The surface covered by the binder consists of two helices, the loop joining them and a nearby strand of small ribosomal subunit protein bS16 from Edwardsiella ictaluri. The binder is a nanobody with three variable loops, CDR1 to CDR3, and residues are numbered sequentially along each chain, not by an antibody scheme.

Target sequence: MVTIRLARGGAKKRPFYQVVVTDSRNARDGRFIERVGFFNPIATGSAEGLRLDLDRVSHWVSQGATVSDRVAALIKEAQKAA

Starting nanobody: QVQLVESGGGLVQPGGSLRLSCAASGFISDDSSMAWFRQAPGKEREGVSWLYRKIDIATYVDSVKDRFTISRHNANNTVYLQMNMLKPEDTAIYYCAARGKGTGPFDEDKVDYWGQGTQVTVSS

A model of the two together, with the target as the first chain:
């Protein structure tokens, strides 16, 4: 099953999430099909905390990909900012 | 159980516009998709537009792209199909459909709930 989800990166105490497209049949630590954005939960001020390529998200959803609840919330936030 | 009720069909001249509504009653999960299908006289029923409710991502067949817009209103579980620049070949019975879980596009075999349909006629 293909899913759009968060993958944690960054350093200890400085989390940074990639928004990635994965196939659960072959999913392992760090494996994914495509990166479609990022989410930085500790961004402050004018620093960009969320970026999503909504065209790529739409493409994968049209191919049958599902979206995790956390990513769905981020997508809705990004859609409001657009 | 989910029940779907369409409205907004009617007679319109070529080039005109109509907005179809589909009111859903009962529980529909965020992982569901809503769709509009149509069946012209003597033809097979075909999907024209799909909306994945979790993130409001819409898909269209090429023949209606840029003329039809699928959308929804969160407050009342209503899905709309705005149809602009209507042509005689758009004449059909339009059905609201729902897939209880999954994304679109999808064929009839994935539809879990159907409406009864609303007639759209485009004629001079």
């Amino acid at each position: 099953m293909v899913t759009i989800r968060l993958a944690r990166g960054g350093a200890k105490k400085r989390p940074f999430y990639q928004v990635v497209v994965t196939d659960s049949r072959n999913a392992r630590d760090g494996r994914f099909i495509e990166r479609v954005g990022f989410f930085n939960p500790i961004a402050t001020g004018s620093a960009e905390g969320l970026r999503l390529d909504l065209d790529r998200v739409s493409h994968w959803v049209s191919q049958g990909a599902t979206v995790s609840d956390r990513v769905a919330a981020l997508i809705k936030e990004a859609q409001k900012a657009a | 159980q989910v029940q779907l009720v369409e409205s907004g069909g009617g007679l319109v001249q070529p080039g005109g516009s109509l907005r179809l509504s589909c009111a859903a009653s009962g529980f529909i999960s965020d992982d569901s998709s809503m769709a509009w299908f149509r069946q012209a006289p003597g033809k097979e029923r075909e999907g024209v537009s799909w909306l994945y409710r979790k993130i409001d991502i819409a898909t269209y067949v090429d023949s209606v792209k840029d003329r039809f817009t699928i959308s929804r209103h969160n407050a009342n579980n209503t899905v709309y199909l705005q149809m602009n620049m209507l042509k005689p070949e758009d004449t059909a019975i339009y059905y609201c459909a729902a897939r209880g879980k999954g994304t679109g596009p999808f064929d009839e075999d994935k539809v879990d709930y159907w409406g009864q349909g609303t007639q759209v006629t485009v004629s001079s």

All structures are predicted, and each effect comes from comparing modelled interfaces, not from measurement. Every design makes replacements in the best nanobody so far, called the reference. The first reference is the starting sequence, which cannot be placed on the target with confidence.

## Design 1

Y52E and I55R exchange an aromatic and an aliphatic CDR2 residue, neither with known contacts, for charged ones. The design ranks lower and is dropped. Its placement is also uncertain, so contacts offer no explanation.

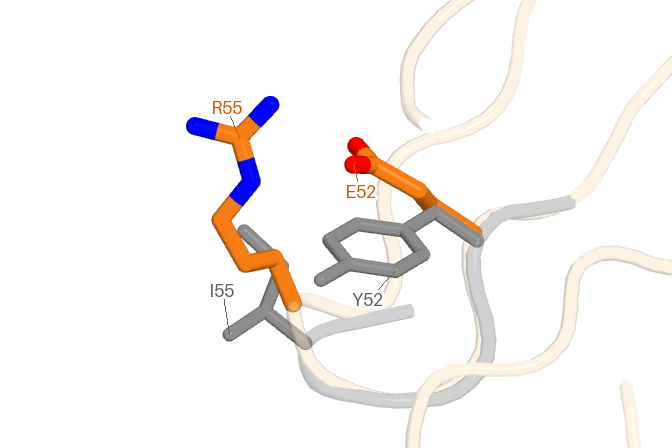
I55R and Y52E, with the old binder laid onto the new pose, old side chains gray and new ones orange; no target residue (blue in close-ups) is near enough to be drawn. The close-ups each come from a single predicted structure, whose polar contacts are dashed; the description keeps to bonds found in a majority of the models.

## Design 2

I55F and I57K put an aromatic ring and a positive charge in place of two CDR2 isoleucines whose partners are undefined. The pair is predicted to be harmful and is not kept. No reliable pose emerges to show why.

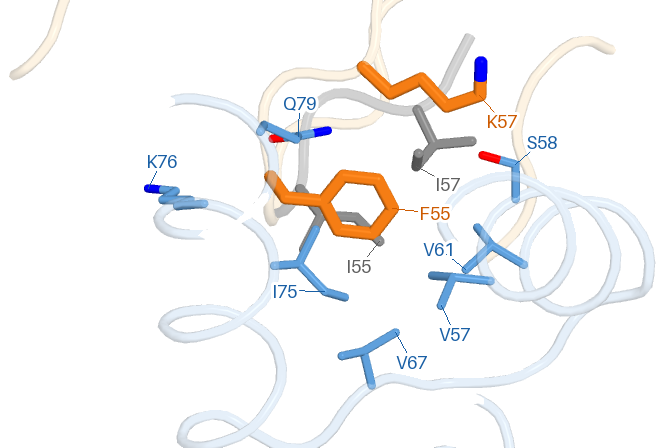
I55F and I57K with target residues including V57, V61, V67 and I75.

## Design 3

I55L moves a side-chain branch in CDR2, and T103F places a large ring in CDR3; neither old residue has established contacts. This design underperforms in silico, leaving the reference unchanged. The added hydrophobic bulk yields no dependable binding mode.

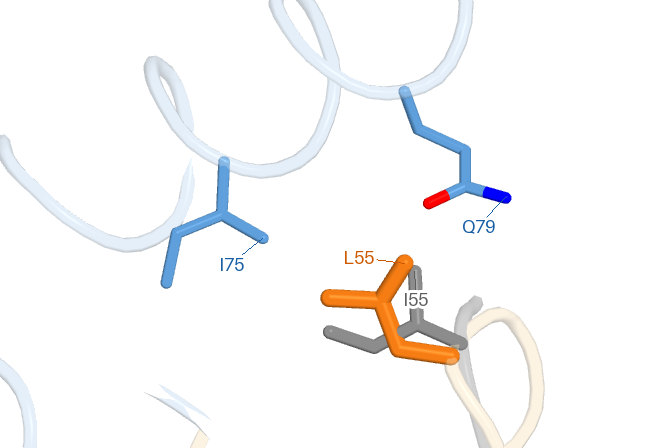
I55L with target I75 and Q79, the old binder laid onto the new pose.

## Design 4

I55T makes one of the unplaced CDR2 isoleucines smaller and more polar, while I57L turns the other into its isomer. The ranking is about the same, and the starting sequence remains the reference. With the pose unresolved, two neutral replacements cannot be told from two that cancel.

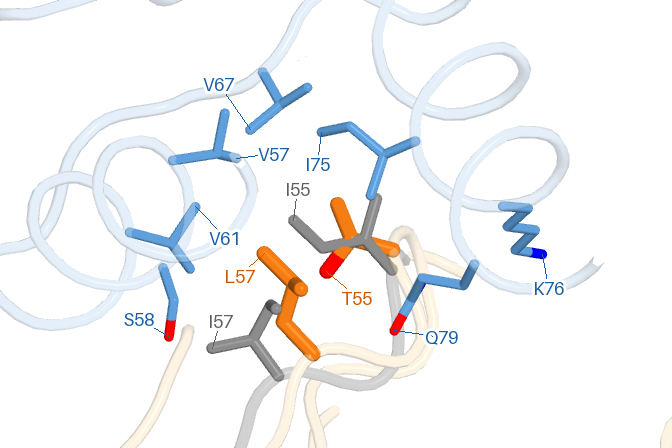
I55T and I57L with target residues including S58, V61, V67 and I75.

## Design 5

I55T is paired with T103S, which removes a methyl group in CDR3; the old residues have no assignable partners. The design ranks higher and becomes the reference.

A defined pose now appears. Binder T55 rests against target V67 and I75, and binder S103 hydrogen-bonds to the backbone of target V61, G64 and A65. Threonine retains a methyl group suited to nonpolar neighbours, and a small hydroxyl side chain can plausibly approach the backbone where the helix turns into the loop. Neither replacement is tested alone, so the gain belongs to the pair.

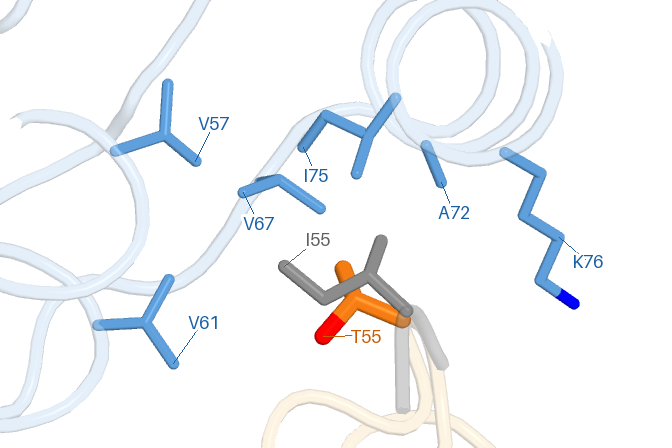
I55T with target residues including V67, A72 and I75.

## Design 6

I57L alters a CDR2 residue lying against target S58 and V61, and S103M removes the hydroxyl that bonds to the target backbone. The result is expected to be a weaker binder and is set aside. The pose becomes uncertain. Lost hydrogen bonds or a poorer fit of leucine against the helix could be responsible, and this design does not separate them.

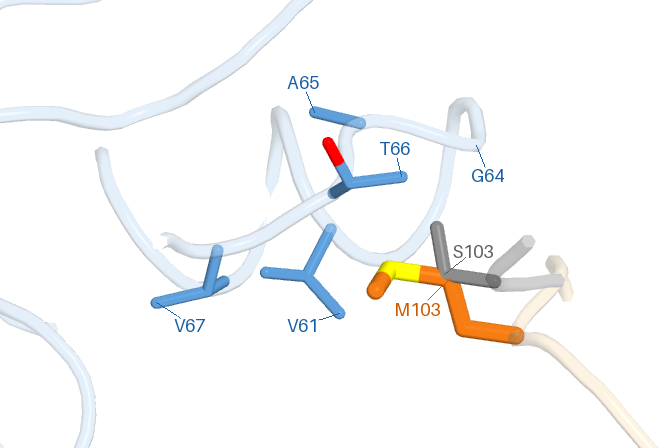
S103M with target V61, G64, A65, T66 and V67.

## Design 7

T55I restores isoleucine at the position touching target V67 and I75. K101R changes a CDR3 lysine that has no persistent target contact. Together they are predicted to be harmless, with about the same ranking, and the reference stays.

Binder I55 contacts target V67, A72 and I75 and forms a backbone hydrogen bond with Q79, while binder R101 reaches target M1. A close approach of like charges, binder R72 and target K76, also disappears. These apparent gains bring no net advantage, but they show that the pose can accommodate isoleucine at 55.

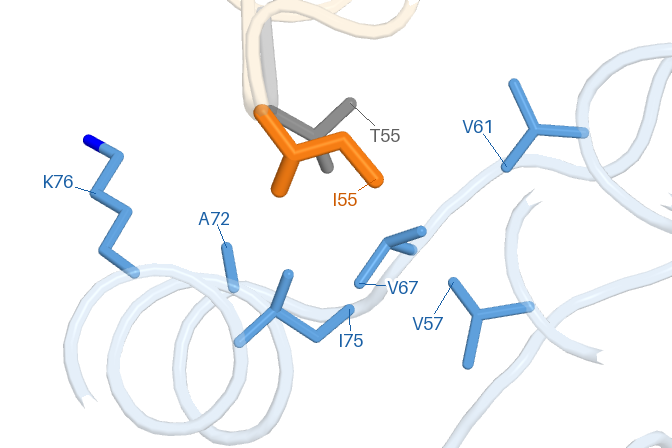
T55I with target residues including V67, A72, I75 and K76.

## Design 8

D31T removes a CDR1 charge that grazes target T66, and I57L reshapes the contact with target S58 and V61. The design ranks worse and is discarded. It has no trustworthy pose. Designs 6 and 8 share I57L, suggesting that isoleucine's branch near the backbone matters, although D31T may contribute.

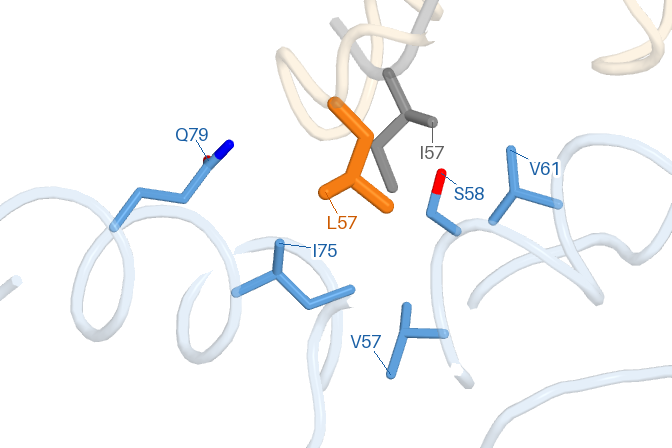
I57L with target residues including V57, S58 and V61.

## Design 9

T55P introduces proline beside target V67 and I75, and K101N shortens and neutralizes the lysine that lacks a steady partner. The design ranks far lower and is not retained. The model no longer settles on a placement. Proline restricts the backbone and removes its amide hydrogen, which could distort CDR2, but an effect of asparagine cannot be excluded.

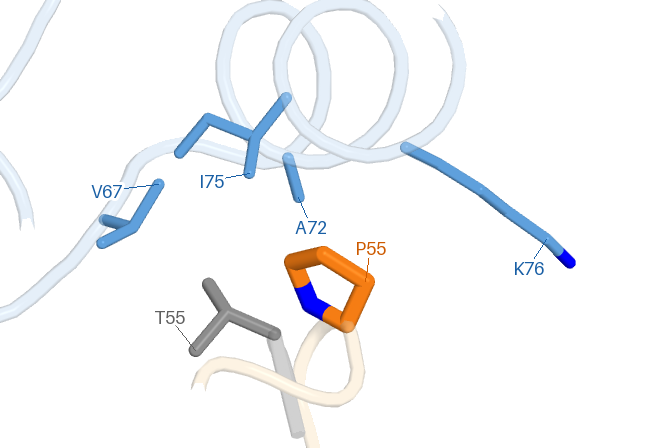
T55P with target V67, A72, I75 and K76.

## Design 10

I57L, at the contact with target S58 and V61, is combined with S103I, which exchanges the backbone-bonding hydroxyl for a branched hydrocarbon. The combination underperforms in silico, so the reference stands. The pose again loses definition. Leucine at 57 remains suspect, though isoleucine at 103 may also fit poorly so close to the target backbone.

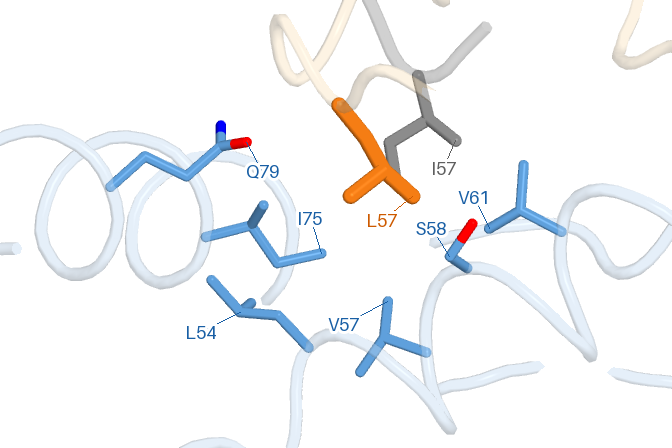
I57L with target residues including L54, V57, S58 and V61.

## Design 11

G102L and P105Y enlarge two CDR3 residues: a glycine brushing target T66 and a proline resting on target S62. They are predicted to be harmful and are not carried forward. No clear placement survives. Glycine permits unusual backbone angles and proline fixes them, so replacing both may change the shape of the loop.

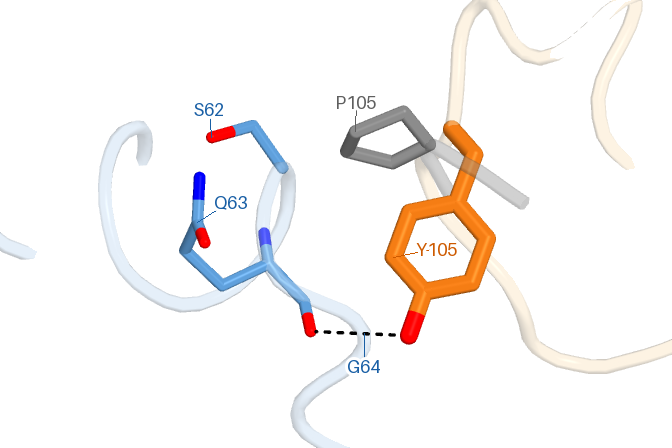
P105Y with target S62, Q63 and G64.

## Design 12

D31L makes the light contact with target T66 hydrophobic, and G104R adds a long, charged side chain where CDR3 skims target V61, S62 and G64. A weaker binder is expected, and the design is dropped. Its pose is unreliable. There may be little room for arginine at 104, although the two replacements cannot be separated.

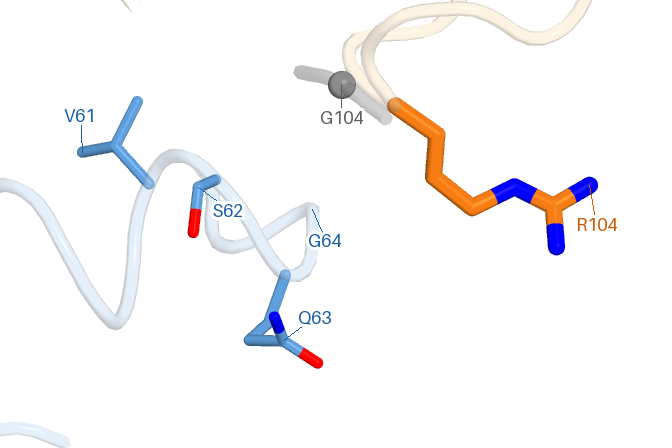
G104R with target V61, S62, Q63 and G64.

## Design 13

Y52L removes a CDR2 tyrosine that lies against target V61, T66 and V67 and hydrogen-bonds to the V67 backbone. G104E adds an acid at the glycine near target V61, S62 and G64. The design ranks worse, and the reference is unchanged.

Here a pose persists, but binder L52 only grazes target V61 and binder E104 only grazes target G64. Binder W50, T55 and I57 gain contacts with target V61, A72 and I75, respectively. These apparently fail to compensate, perhaps because leucine supplies neither the broad ring nor the hydroxyl of tyrosine.

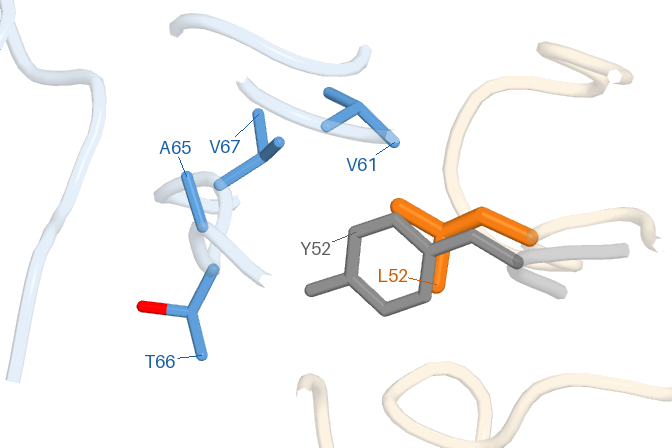
Y52L with target V61, A65, T66 and V67.

## Design 14

T55G removes the side chain touching target V67 and I75, while S103R puts a large cation in place of the serine bonded to the target backbone. In silico the design underperforms by a wide margin and is discarded. Its placement is indeterminate. A likely reason is that both CDR2 and CDR3 give up their existing contacts at once.

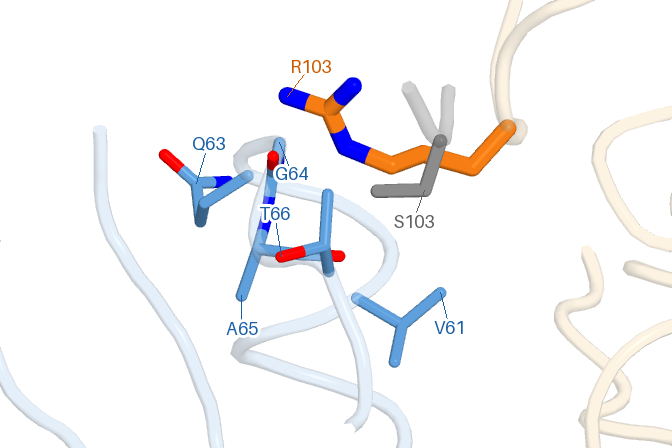
S103R with target V61, Q63, G64, A65 and T66.

## Design 15

K101R changes the lysine with no lasting contact, and S103M replaces the serine bonded to the backbone of target V61, G64 and A65. This design ranks far higher and becomes the reference.

Binder R101 lies against target M1 and T66 and hydrogen-bonds to T66. Binder M103 trades the serine's hydrogen bonds for packing against target V61 and S62. Binder D31 now sits more fully on T66, whereas binder K54 and P105 lose their packing against target D69 and S62, respectively.

Arginine offers a broad hydrogen-bonding head, and flexible methionine can plausibly mould itself to the end of the helix. Each appeared earlier without benefit, K101R with T55I and S103M with I57L. They may therefore depend on each other, or those earlier partners may have masked their value.

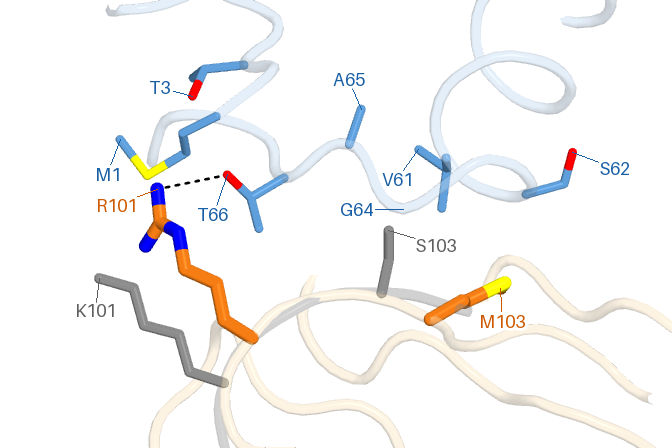
S103M and K101R with target residues including M1, V61, S62 and T66.

## Design 16

T59S removes a methyl group from a CDR2 residue resting on target S62, and G102A adds one to the glycine that brushes target G64 and T66. The pair is predicted to be very harmful and is not kept.

Binder S59 has no steady contact, and binder A102 presses against target G64. Binder D31 and R101 lose their packing against target T66, as does M103 against target V61. The added methyl may push CDR3 out of position, though the loss at 59 could matter too.

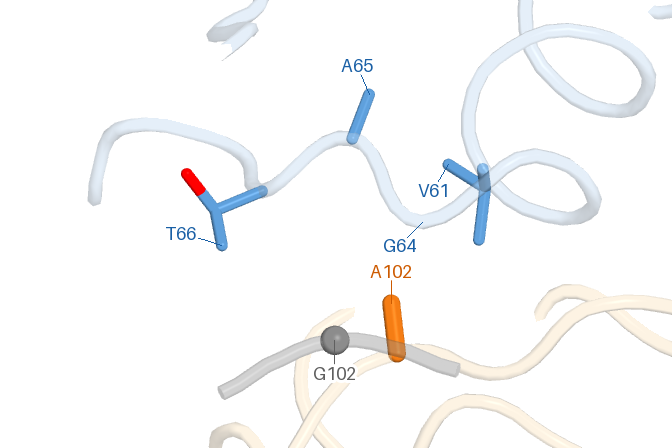
G102A with target V61, G64, A65 and T66.

## Design 17

K54I replaces a CDR2 lysine that contacts target V67 and A72, hydrogen-bonds to the V67 backbone and forms a salt bridge with D69. G102L enlarges the glycine beside target G64 and T66. The design is expected to be a much weaker binder, so the reference stands. The pose is no longer well defined. Isoleucine cannot form the salt bridge, and leucine may crowd the target loop.

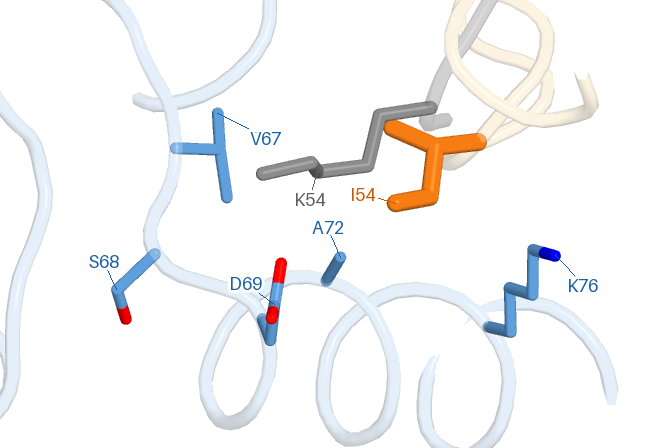
K54I with target residues including V67, D69 and A72.

## Design 18

Y52L removes the tyrosine's packing against target V61, T66 and V67 and its hydrogen bond, while M103D puts a short acid at the contact with target V61 and S62. The design ranks far worse and is dropped. No credible placement remains. Both replacements reduce the nonpolar cover over V61, and burying a charge beside it would probably be costly.

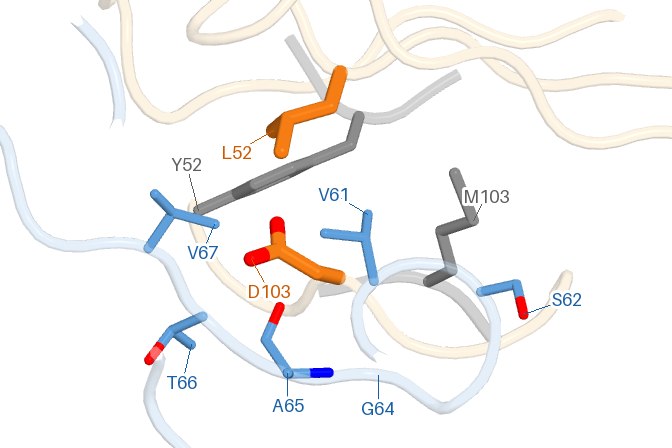
Y52L and M103D with target residues including V61, S62, T66 and V67.

## Final design and target preferences

Design 15 is the best overall. It differs from the start by I55T, K101R and T103M and far outperforms it in silico, although its predicted interface is only moderately confident.

Final sequence: QVQLVESGGGLVQPGGSLRLSCAASGFISDDSSMAWFRQAPGKEREGVSWLYRKTDIATYVDSVKDRFTISRHNANNTVYLQMNMLKPEDTAIYYCAARGRGMGPFDEDKVDYWGQGTQVTVSS

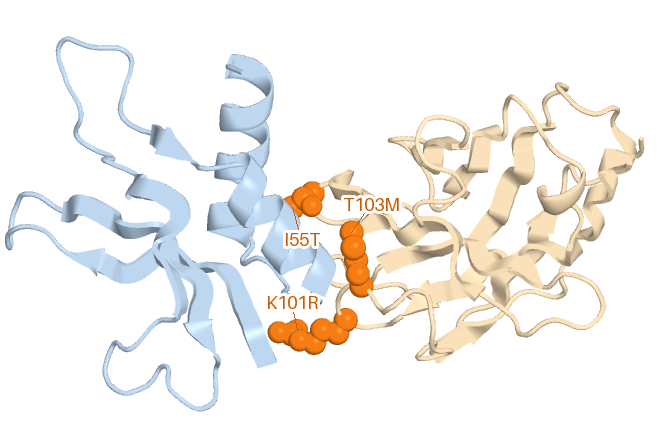
The final complex, with the target pale blue, the binder pale orange and the side chains that differ from the start as orange spheres.

The predictions favor a binder that covers the nonpolar target residues V61, V67, A72 and I75 and hydrogen-bonds to the loop at T66 and V67. In CDR2 this means tyrosine at 52 for its ring and hydroxyl, lysine at 54 opposite target D69, threonine or possibly isoleucine at 55, isoleucine at 57 and threonine at 59. In CDR3 they favor arginine at 101, reaching target M1 and T66, together with methionine at 103 against V61 and S62. D31 in CDR1 adds further contact with target T66.

The predictions disfavor side chains at binder glycines 102 and 104, proline or glycine at 55, leucine at 52 or 57, loss of the lysine at 54, and a charge at 103. Because every design changes two positions, these preferences are inferences from pairs of replacements.